Mutational analysis of an antibody Fv designed against a Bacteroidota acyl carrier protein

The target is an acyl carrier protein from Bacteroidota, a member of the family that carries growing acyl chains during fatty acid synthesis.

Target sequence: MKEELLYKIAEILEEDEITIEDELNGFDEWDSLTGLSIIALVDSEYNKTLSNEQIKQFVTVGDLVAFILE

Starting Fv: VH: EVQLVESGGGLMRPGGSLKLSCAASGFTISSNVMSWVRQTPEKRLEWVAYITGPGGVTYYADTEKGRFTISRDNAKNTLYLQLSSLKIEDTAMYYCVRYDTDKTTFDYWGQGTSVTVSS VL: DIKMTQSPSSMYASLGERVTFTCKASQDIRNIVSWFQQRPGKSPKTLIYRASNLADGVPSRFSGSGSGQDYSLTISSLEYEDMGVYFCLQTKRLPWTFGGGTKLELK

The site combines an acidic stretch (Glu15, Glu21, Asp22, Glu23) and neighboring Asn25 and Gly26 with a region from Leu50 to Phe67 that mixes polar and hydrophobic residues. All structures and binding effects described here are computed, and none is measured. Numbering is sequential along each chain, with antibody residues marked VH or VL. Each mutant is built on and compared with the reference, the best design so far.

The first mutant is VH P54I + VH Y99F. In CDR-H2, Pro54 rests against target Gln54, Gln57 and Phe58; in CDR-H3, Tyr99 contacts target Glu23 and Val59 and hydrogen-bonds to the glutamate. Computed binding is essentially unchanged, and the starting design remains the reference. The isoleucine additionally reaches Phe67, while the phenylalanine keeps only Val59 and VH Thr101 loses Gln57. Gains and losses may cancel.

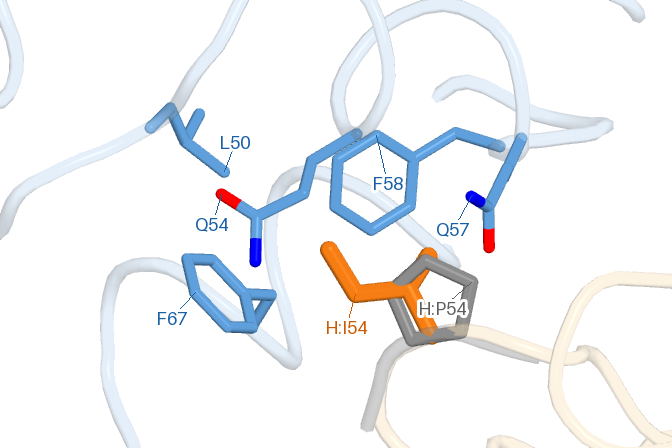
VH P54I beside target Leu50, Gln54, Gln57, Phe58 and Phe67, with the old side chain gray, the new one orange and target residues blue. Here and below, any dashes link polar atoms that lie close in one sampled model; only those that persist from model to model count as bonds in the text.

VH S31K replaces a CDR-H1 serine that only grazes target Gln57. The mutant is predicted to bind about as well as the reference and is not kept. The lysine brushes target Glu53 and Gln57 without forming a salt bridge, so its charge probably contributes little.

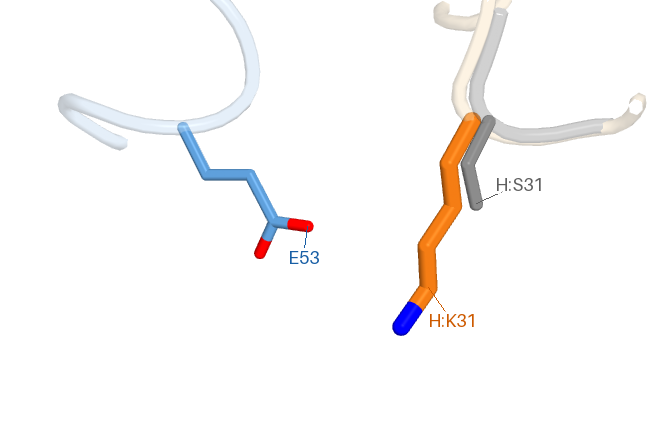
VH S31K and target Glu53.

VH Y50W + VL R93L alters CDR-H2 and CDR-L3. The tyrosine lies against target Val59 and Asp63 and hydrogen-bonds to Thr60 and Asp63, while the arginine lies along target Glu21. Computed binding goes down, and the pair is discarded. The modelled complex is too uncertain to assign new contacts. Losing the tyrosine hydroxyl or a positive charge near the acidic stretch could each be responsible.

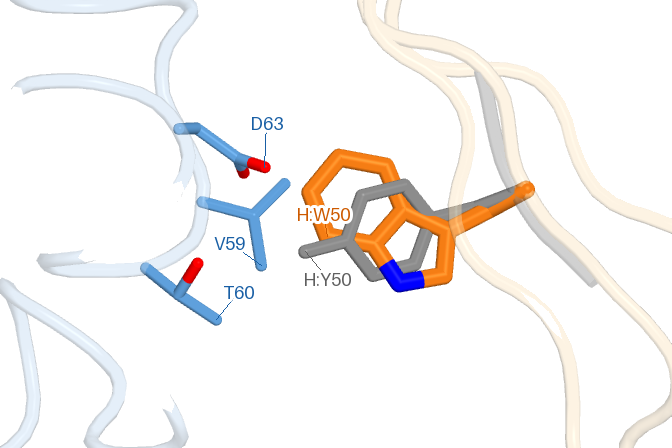
VH Y50W, with the mutant superimposed on the reference pose, near target Val59, Thr60 and Asp63.

In VH V57I + VL K92R, the original CDR-H2 valine touches target Asp63 and Ala66, and the CDR-L3 lysine shares a backbone-to-backbone hydrogen bond with target Glu23. This mutant is predicted to bind more tightly and becomes the reference. The isoleucine extends to target Phe58 and Phe67, and the arginine keeps the backbone bond while adding a salt bridge to Asp22. Both the extra hydrophobic contact and the charge pairing plausibly help.

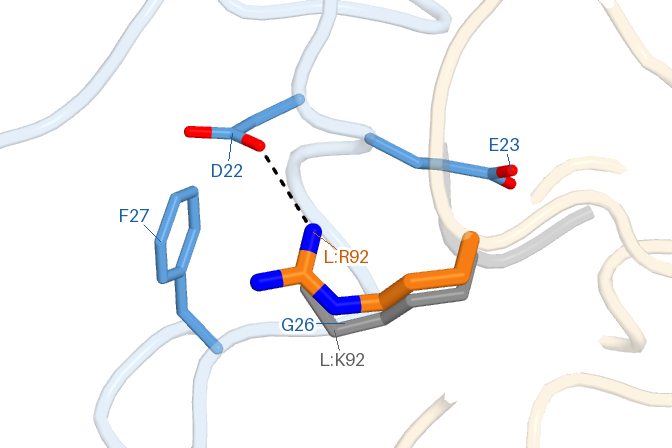
VL K92R with target Asp22, Glu23, Gly26 and Phe27.

VH Y50S changes only the tyrosine that contacts target Val59, Thr60 and Asp63. Predicted binding is far weaker, so the tyrosine stays. No reliable pose emerges. Serine has a hydroxyl but is probably too short to reach the same partners or cover Val59. Together with the tryptophan mutant, this suggests a need for both the ring and a hydroxyl at its tip.

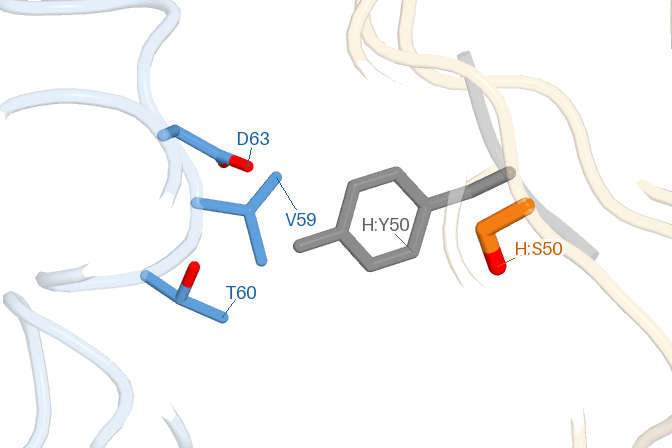
VH Y50S with target Val59, Thr60 and Asp63.

The next mutant is VH I57N + VL R30Y + VL I32T. VH Ile57 contacts target Phe58, Asp63, Ala66 and Phe67; in CDR-L1, Arg30 forms a salt bridge with target Glu15 and Ile32 sits against Gly26. The combination is predicted to bind worse and is dropped. The asparagine contacts only Asp63, hydrogen-bonding to its backbone, and both new VL residues make marginal contact. VH Pro54 also loses Phe58, and VL Arg92 its salt bridge. One new hydrogen bond apparently cannot replace two ion pairs and several hydrophobic contacts.

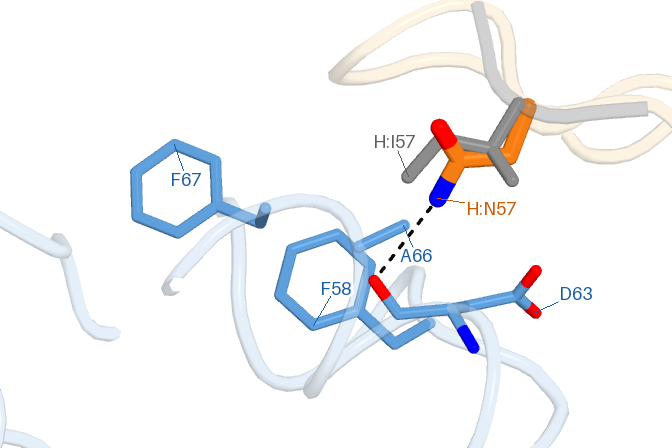
VH I57N with target Phe58, Asp63, Ala66 and Phe67.

VH T101N + VL W96N places asparagine in both CDR3 loops. The threonine hydrogen-bonds through its backbone to target Asn25, bonds to the Lys56 backbone and touches Gln57; the tryptophan lies on target Val59. Computed binding falls, leaving the reference unchanged. VH Asn101 gains hydrogen bonds to Asn25 and the Phe58 backbone and touches Val59, while VL Asn96 bonds to Glu23. However, the indole contact with Val59 is gone, and VH Tyr99 and Thr104 no longer pack against Glu23. The lost packing may outweigh polar bonds that must compete with water.

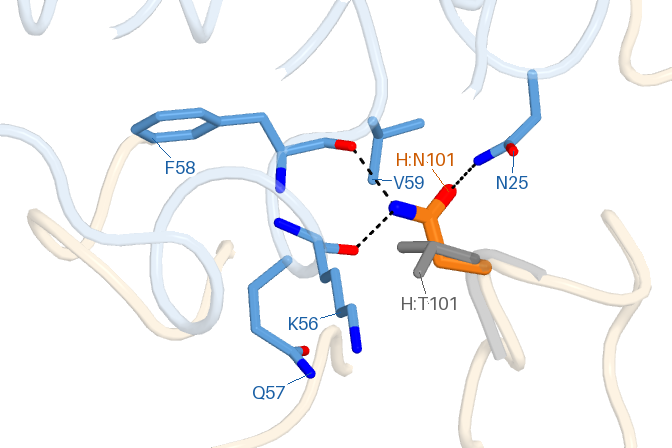
VH T101N with target Asn25, Lys56, Gln57, Phe58 and Val59.

VH G55F adds a side chain at a CDR-H2 glycine that has only faint contact with target Phe67. The mutant is predicted to bind better and is adopted as the reference. Its ring meets target Leu50, Gln54, Phe58 and Phe67, and VL Arg50 gains a hydrogen bond to Asn25. Covering this largely hydrophobic patch probably more than compensates for VH Pro54 losing Phe58 and VH Ile57 losing Ala66 and Phe67.

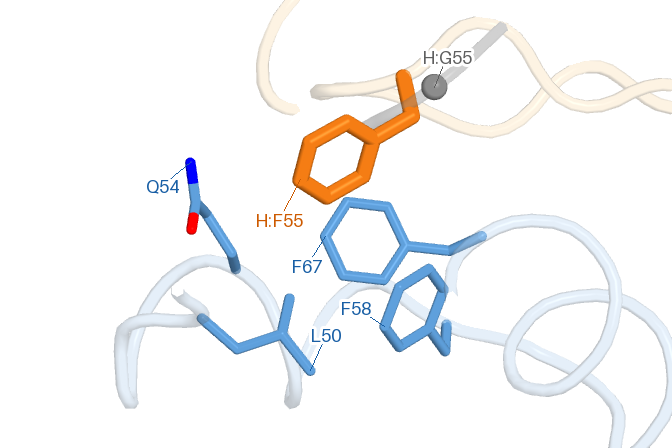
VH G55F with target Leu50, Gln54, Phe58 and Phe67.

VH F55W + VL R30K enlarges the ring on that patch and exchanges the arginine paired with target Glu15. Computed binding goes down sharply, and neither mutation is retained. The tryptophan touches the same four residues, but VH Pro54, Ile57 and Thr101 each lose a contact, and the lysine forms no salt bridge. Displacement by the larger ring, the lost ion pair, or both could account for the result.

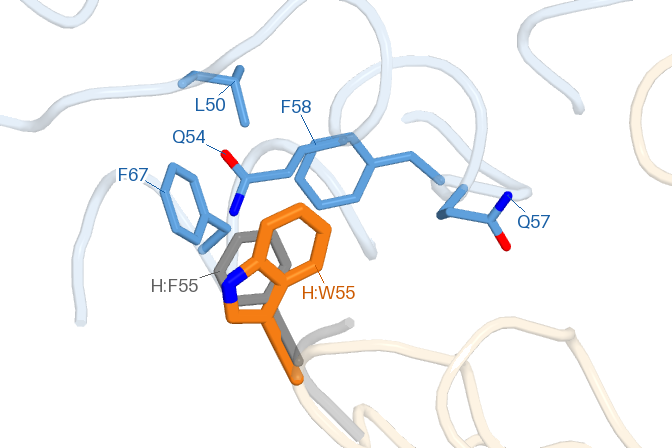
VH F55W with target Leu50, Gln54, Gln57, Phe58 and Phe67.

VH T104N + VL T91L + VL R93K involves residues facing the acidic stretch. VH Thr104 rests on target Glu23, VL Thr91 grazes it, and VL Arg93 contacts Glu21 and, in this reference, forms a salt bridge with Asp22. This mutant is predicted to bind more weakly and is set aside. The lysine preserves the arginine's contacts and the leucine remains marginal. The asparagine and VL Arg92 each gain a hydrogen bond to Glu23, but VH Tyr99 stops packing against it. These small shifts do not clearly explain the decline.

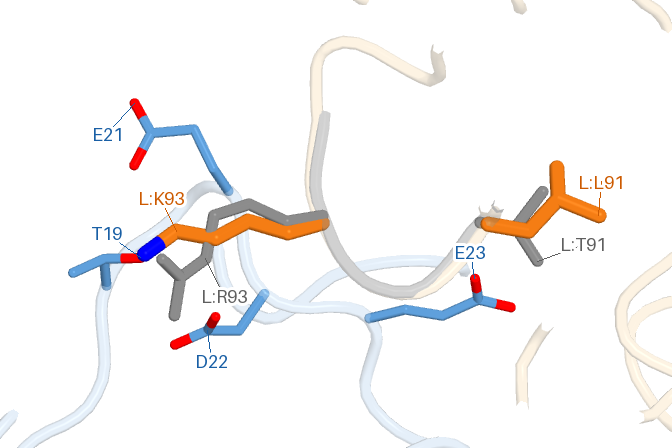
VL R93K and VL T91L with target Thr19, Glu21, Asp22 and Glu23.

VH P54F replaces the proline, which now touches only target Gln54 and Gln57. Computed binding goes up, making this the new reference. The phenylalanine keeps both contacts and adds target Glu53, although VH Thr101 loses Gln57. A broad ring may cover the aliphatic portions of these polar side chains better than proline does, and perhaps better than the isoleucine tested earlier alongside VH Y99F.

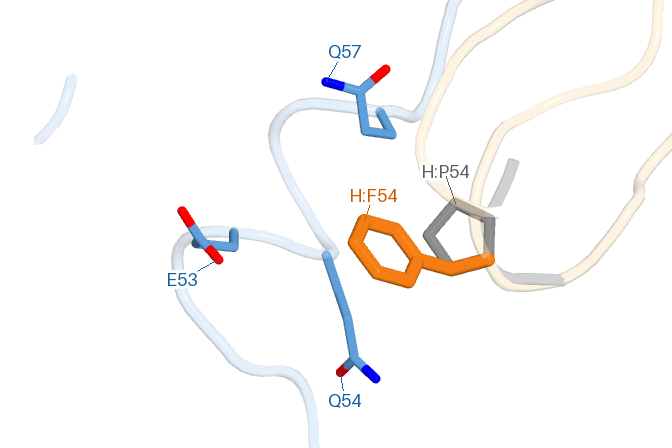
VH P54F with target Glu53, Gln54 and Gln57.

In VH T28P + VH D102E + VL I32L, the CDR-H1 threonine has no persistent target contact, the CDR-H3 aspartate skims target Asn25, and the isoleucine sits against target Gly26. Tighter binding is predicted, and all three mutations are carried forward. The proline and glutamate add no contacts, whereas the leucine reaches Glu23 as well as Gly26. VL Arg50 loses a hydrogen bond to the Asn25 side chain. Better leucine packing or a stiffer CDR-H1 could contribute, but no mutation is tested separately.

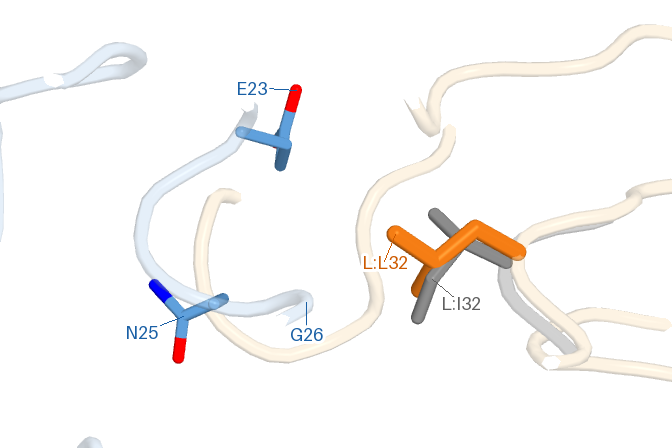
VL I32L with target Glu23, Asn25 and Gly26.

VH Y99S + VL R50H exchanges the tyrosine on target Glu23 and Val59 and the CDR-L2 arginine that hydrogen-bonds to the backbone of target Asn25. The pair is predicted to bind much worse and is rejected. Neither replacement maintains contact with the target, probably because both are too short to bridge the gap.

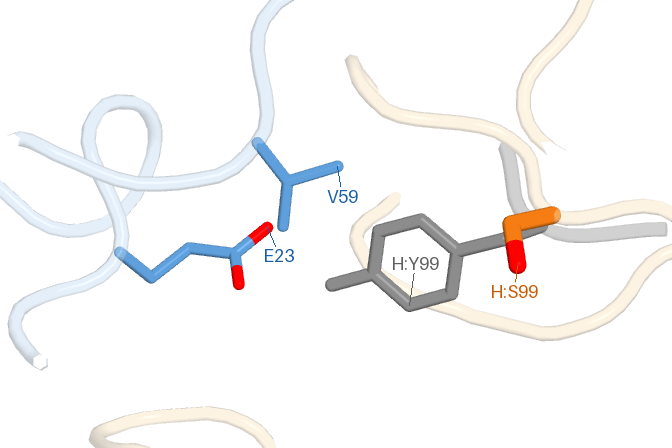
VH Y99S with target Glu23 and Val59.

VL L94M changes a CDR-L3 leucine that touches target Glu21 and Thr60 and shares a backbone-to-backbone hydrogen bond with Glu21. There is no appreciable change in computed binding, and leucine is retained. Methionine reproduces these contacts, though VL Leu32 loses Glu23. The position likely tolerates a similar hydrophobic residue because its hydrogen bond uses only the main chain.

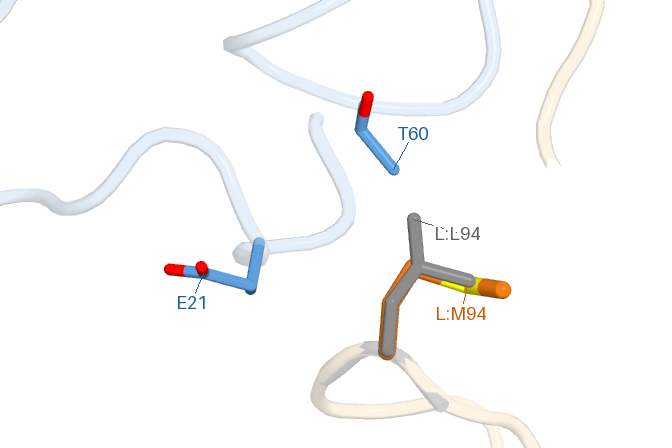
VL L94M with target Glu21 and Thr60.

VH S31L + VH Y99L + VL L32P replaces the serine near target Gln57, the tyrosine on Glu23 and Val59, and the leucine on Glu23 and Gly26. The mutant is predicted to bind more weakly, so the reference stands. VH Leu31 remains peripheral, VH Leu99 holds only Val59, and VL Pro32 scarcely reaches Glu23. Since the earlier Phe99 mutant lost its Glu23 contacts without a net penalty, the missing aromatic ring or the reduced VL packing may matter more than the hydroxyl.

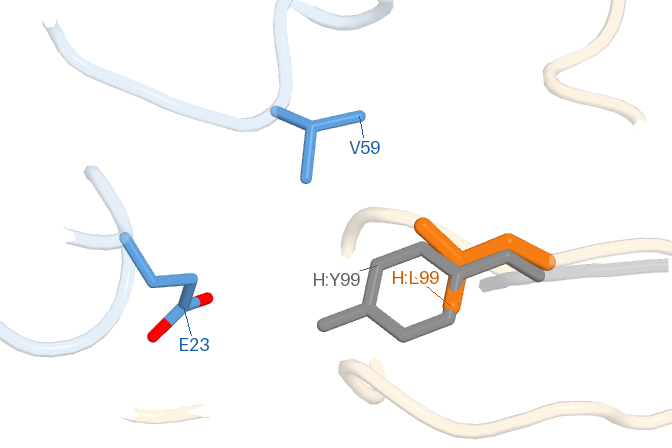
VH Y99L with target Glu23 and Val59.

VH F55W is also tested alone, replacing the phenylalanine on target Leu50, Gln54, Phe58 and Phe67. Computed binding drops steeply, and phenylalanine is kept. Tryptophan touches the same residues, so the contacts do not explain the loss, although the bulkier indole may fit poorly. This mutation could be enough to account for the earlier decline with VL R30K.

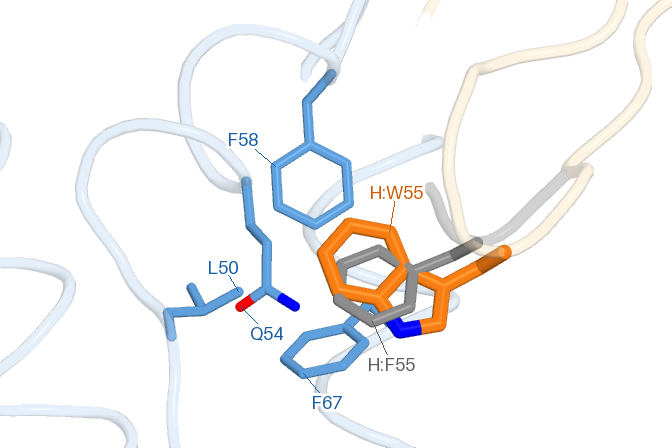
VH F55W with target Leu50, Gln54, Phe58 and Phe67.

The best design overall is VH T28P + P54F + G55F + V57I + D102E with VL I32L + K92R. It is predicted to bind far better than the starting Fv, and its interface is modelled with confidence.

Final Fv: VH: EVQLVESGGGLMRPGGSLKLSCAASGFPISSNVMSWVRQTPEKRLEWVAYITGFFGITYYADTEKGRFTISRDNAKNTLYLQLSSLKIEDTAMYYCVRYDTEKTTFDYWGQGTSVTVSS VL: DIKMTQSPSSMYASLGERVTFTCKASQDIRNLVSWFQQRPGKSPKTLIYRASNLADGVPSRFSGSGSGQDYSLTISSLEYEDMGVYFCLQTRRLPWTFGGGTKLELK

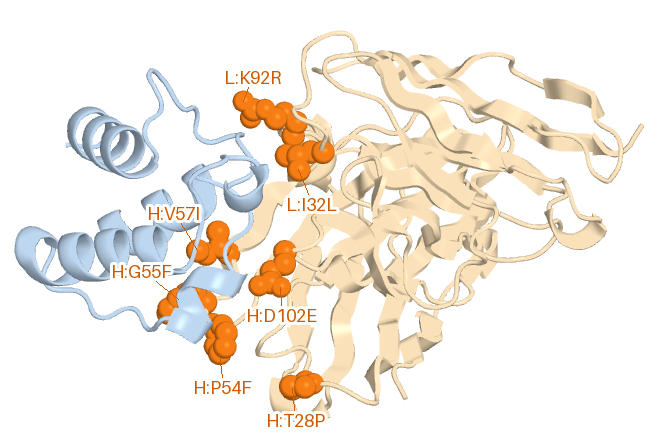
The final complex, with the target pale blue, the Fv pale orange and side chains that differ from the start shown as orange spheres.

The predictions favor a binder that covers the target's hydrophobic surface while pairing with its acidic stretch. The clearest preferences, each supported by a single mutation, are phenylalanine at VH 55 on target Leu50, Phe58 and Phe67, phenylalanine at VH 54 across Glu53, Gln54 and Gln57, and tyrosine at VH 50 against Val59, Thr60 and Asp63. Combined mutations also point to isoleucine at VH 57 beside Phe58, aromatic residues at VH 99 and VL 96 over Val59, and leucine at VL 32 against Glu23 and Gly26. Arginines at VL 30, 92 and 93 complement target Glu15 and Asp22, while CDR-L3 backbone bonds hold Glu21 and Glu23. VH 31 tolerates lysine and VL 94 methionine, with no predicted gain. The predictions argue against tryptophan at VH 55, against shortening the tyrosines at VH 50 and 99, and against trading hydrophobic packing for small polar side chains, even when these add hydrogen bonds.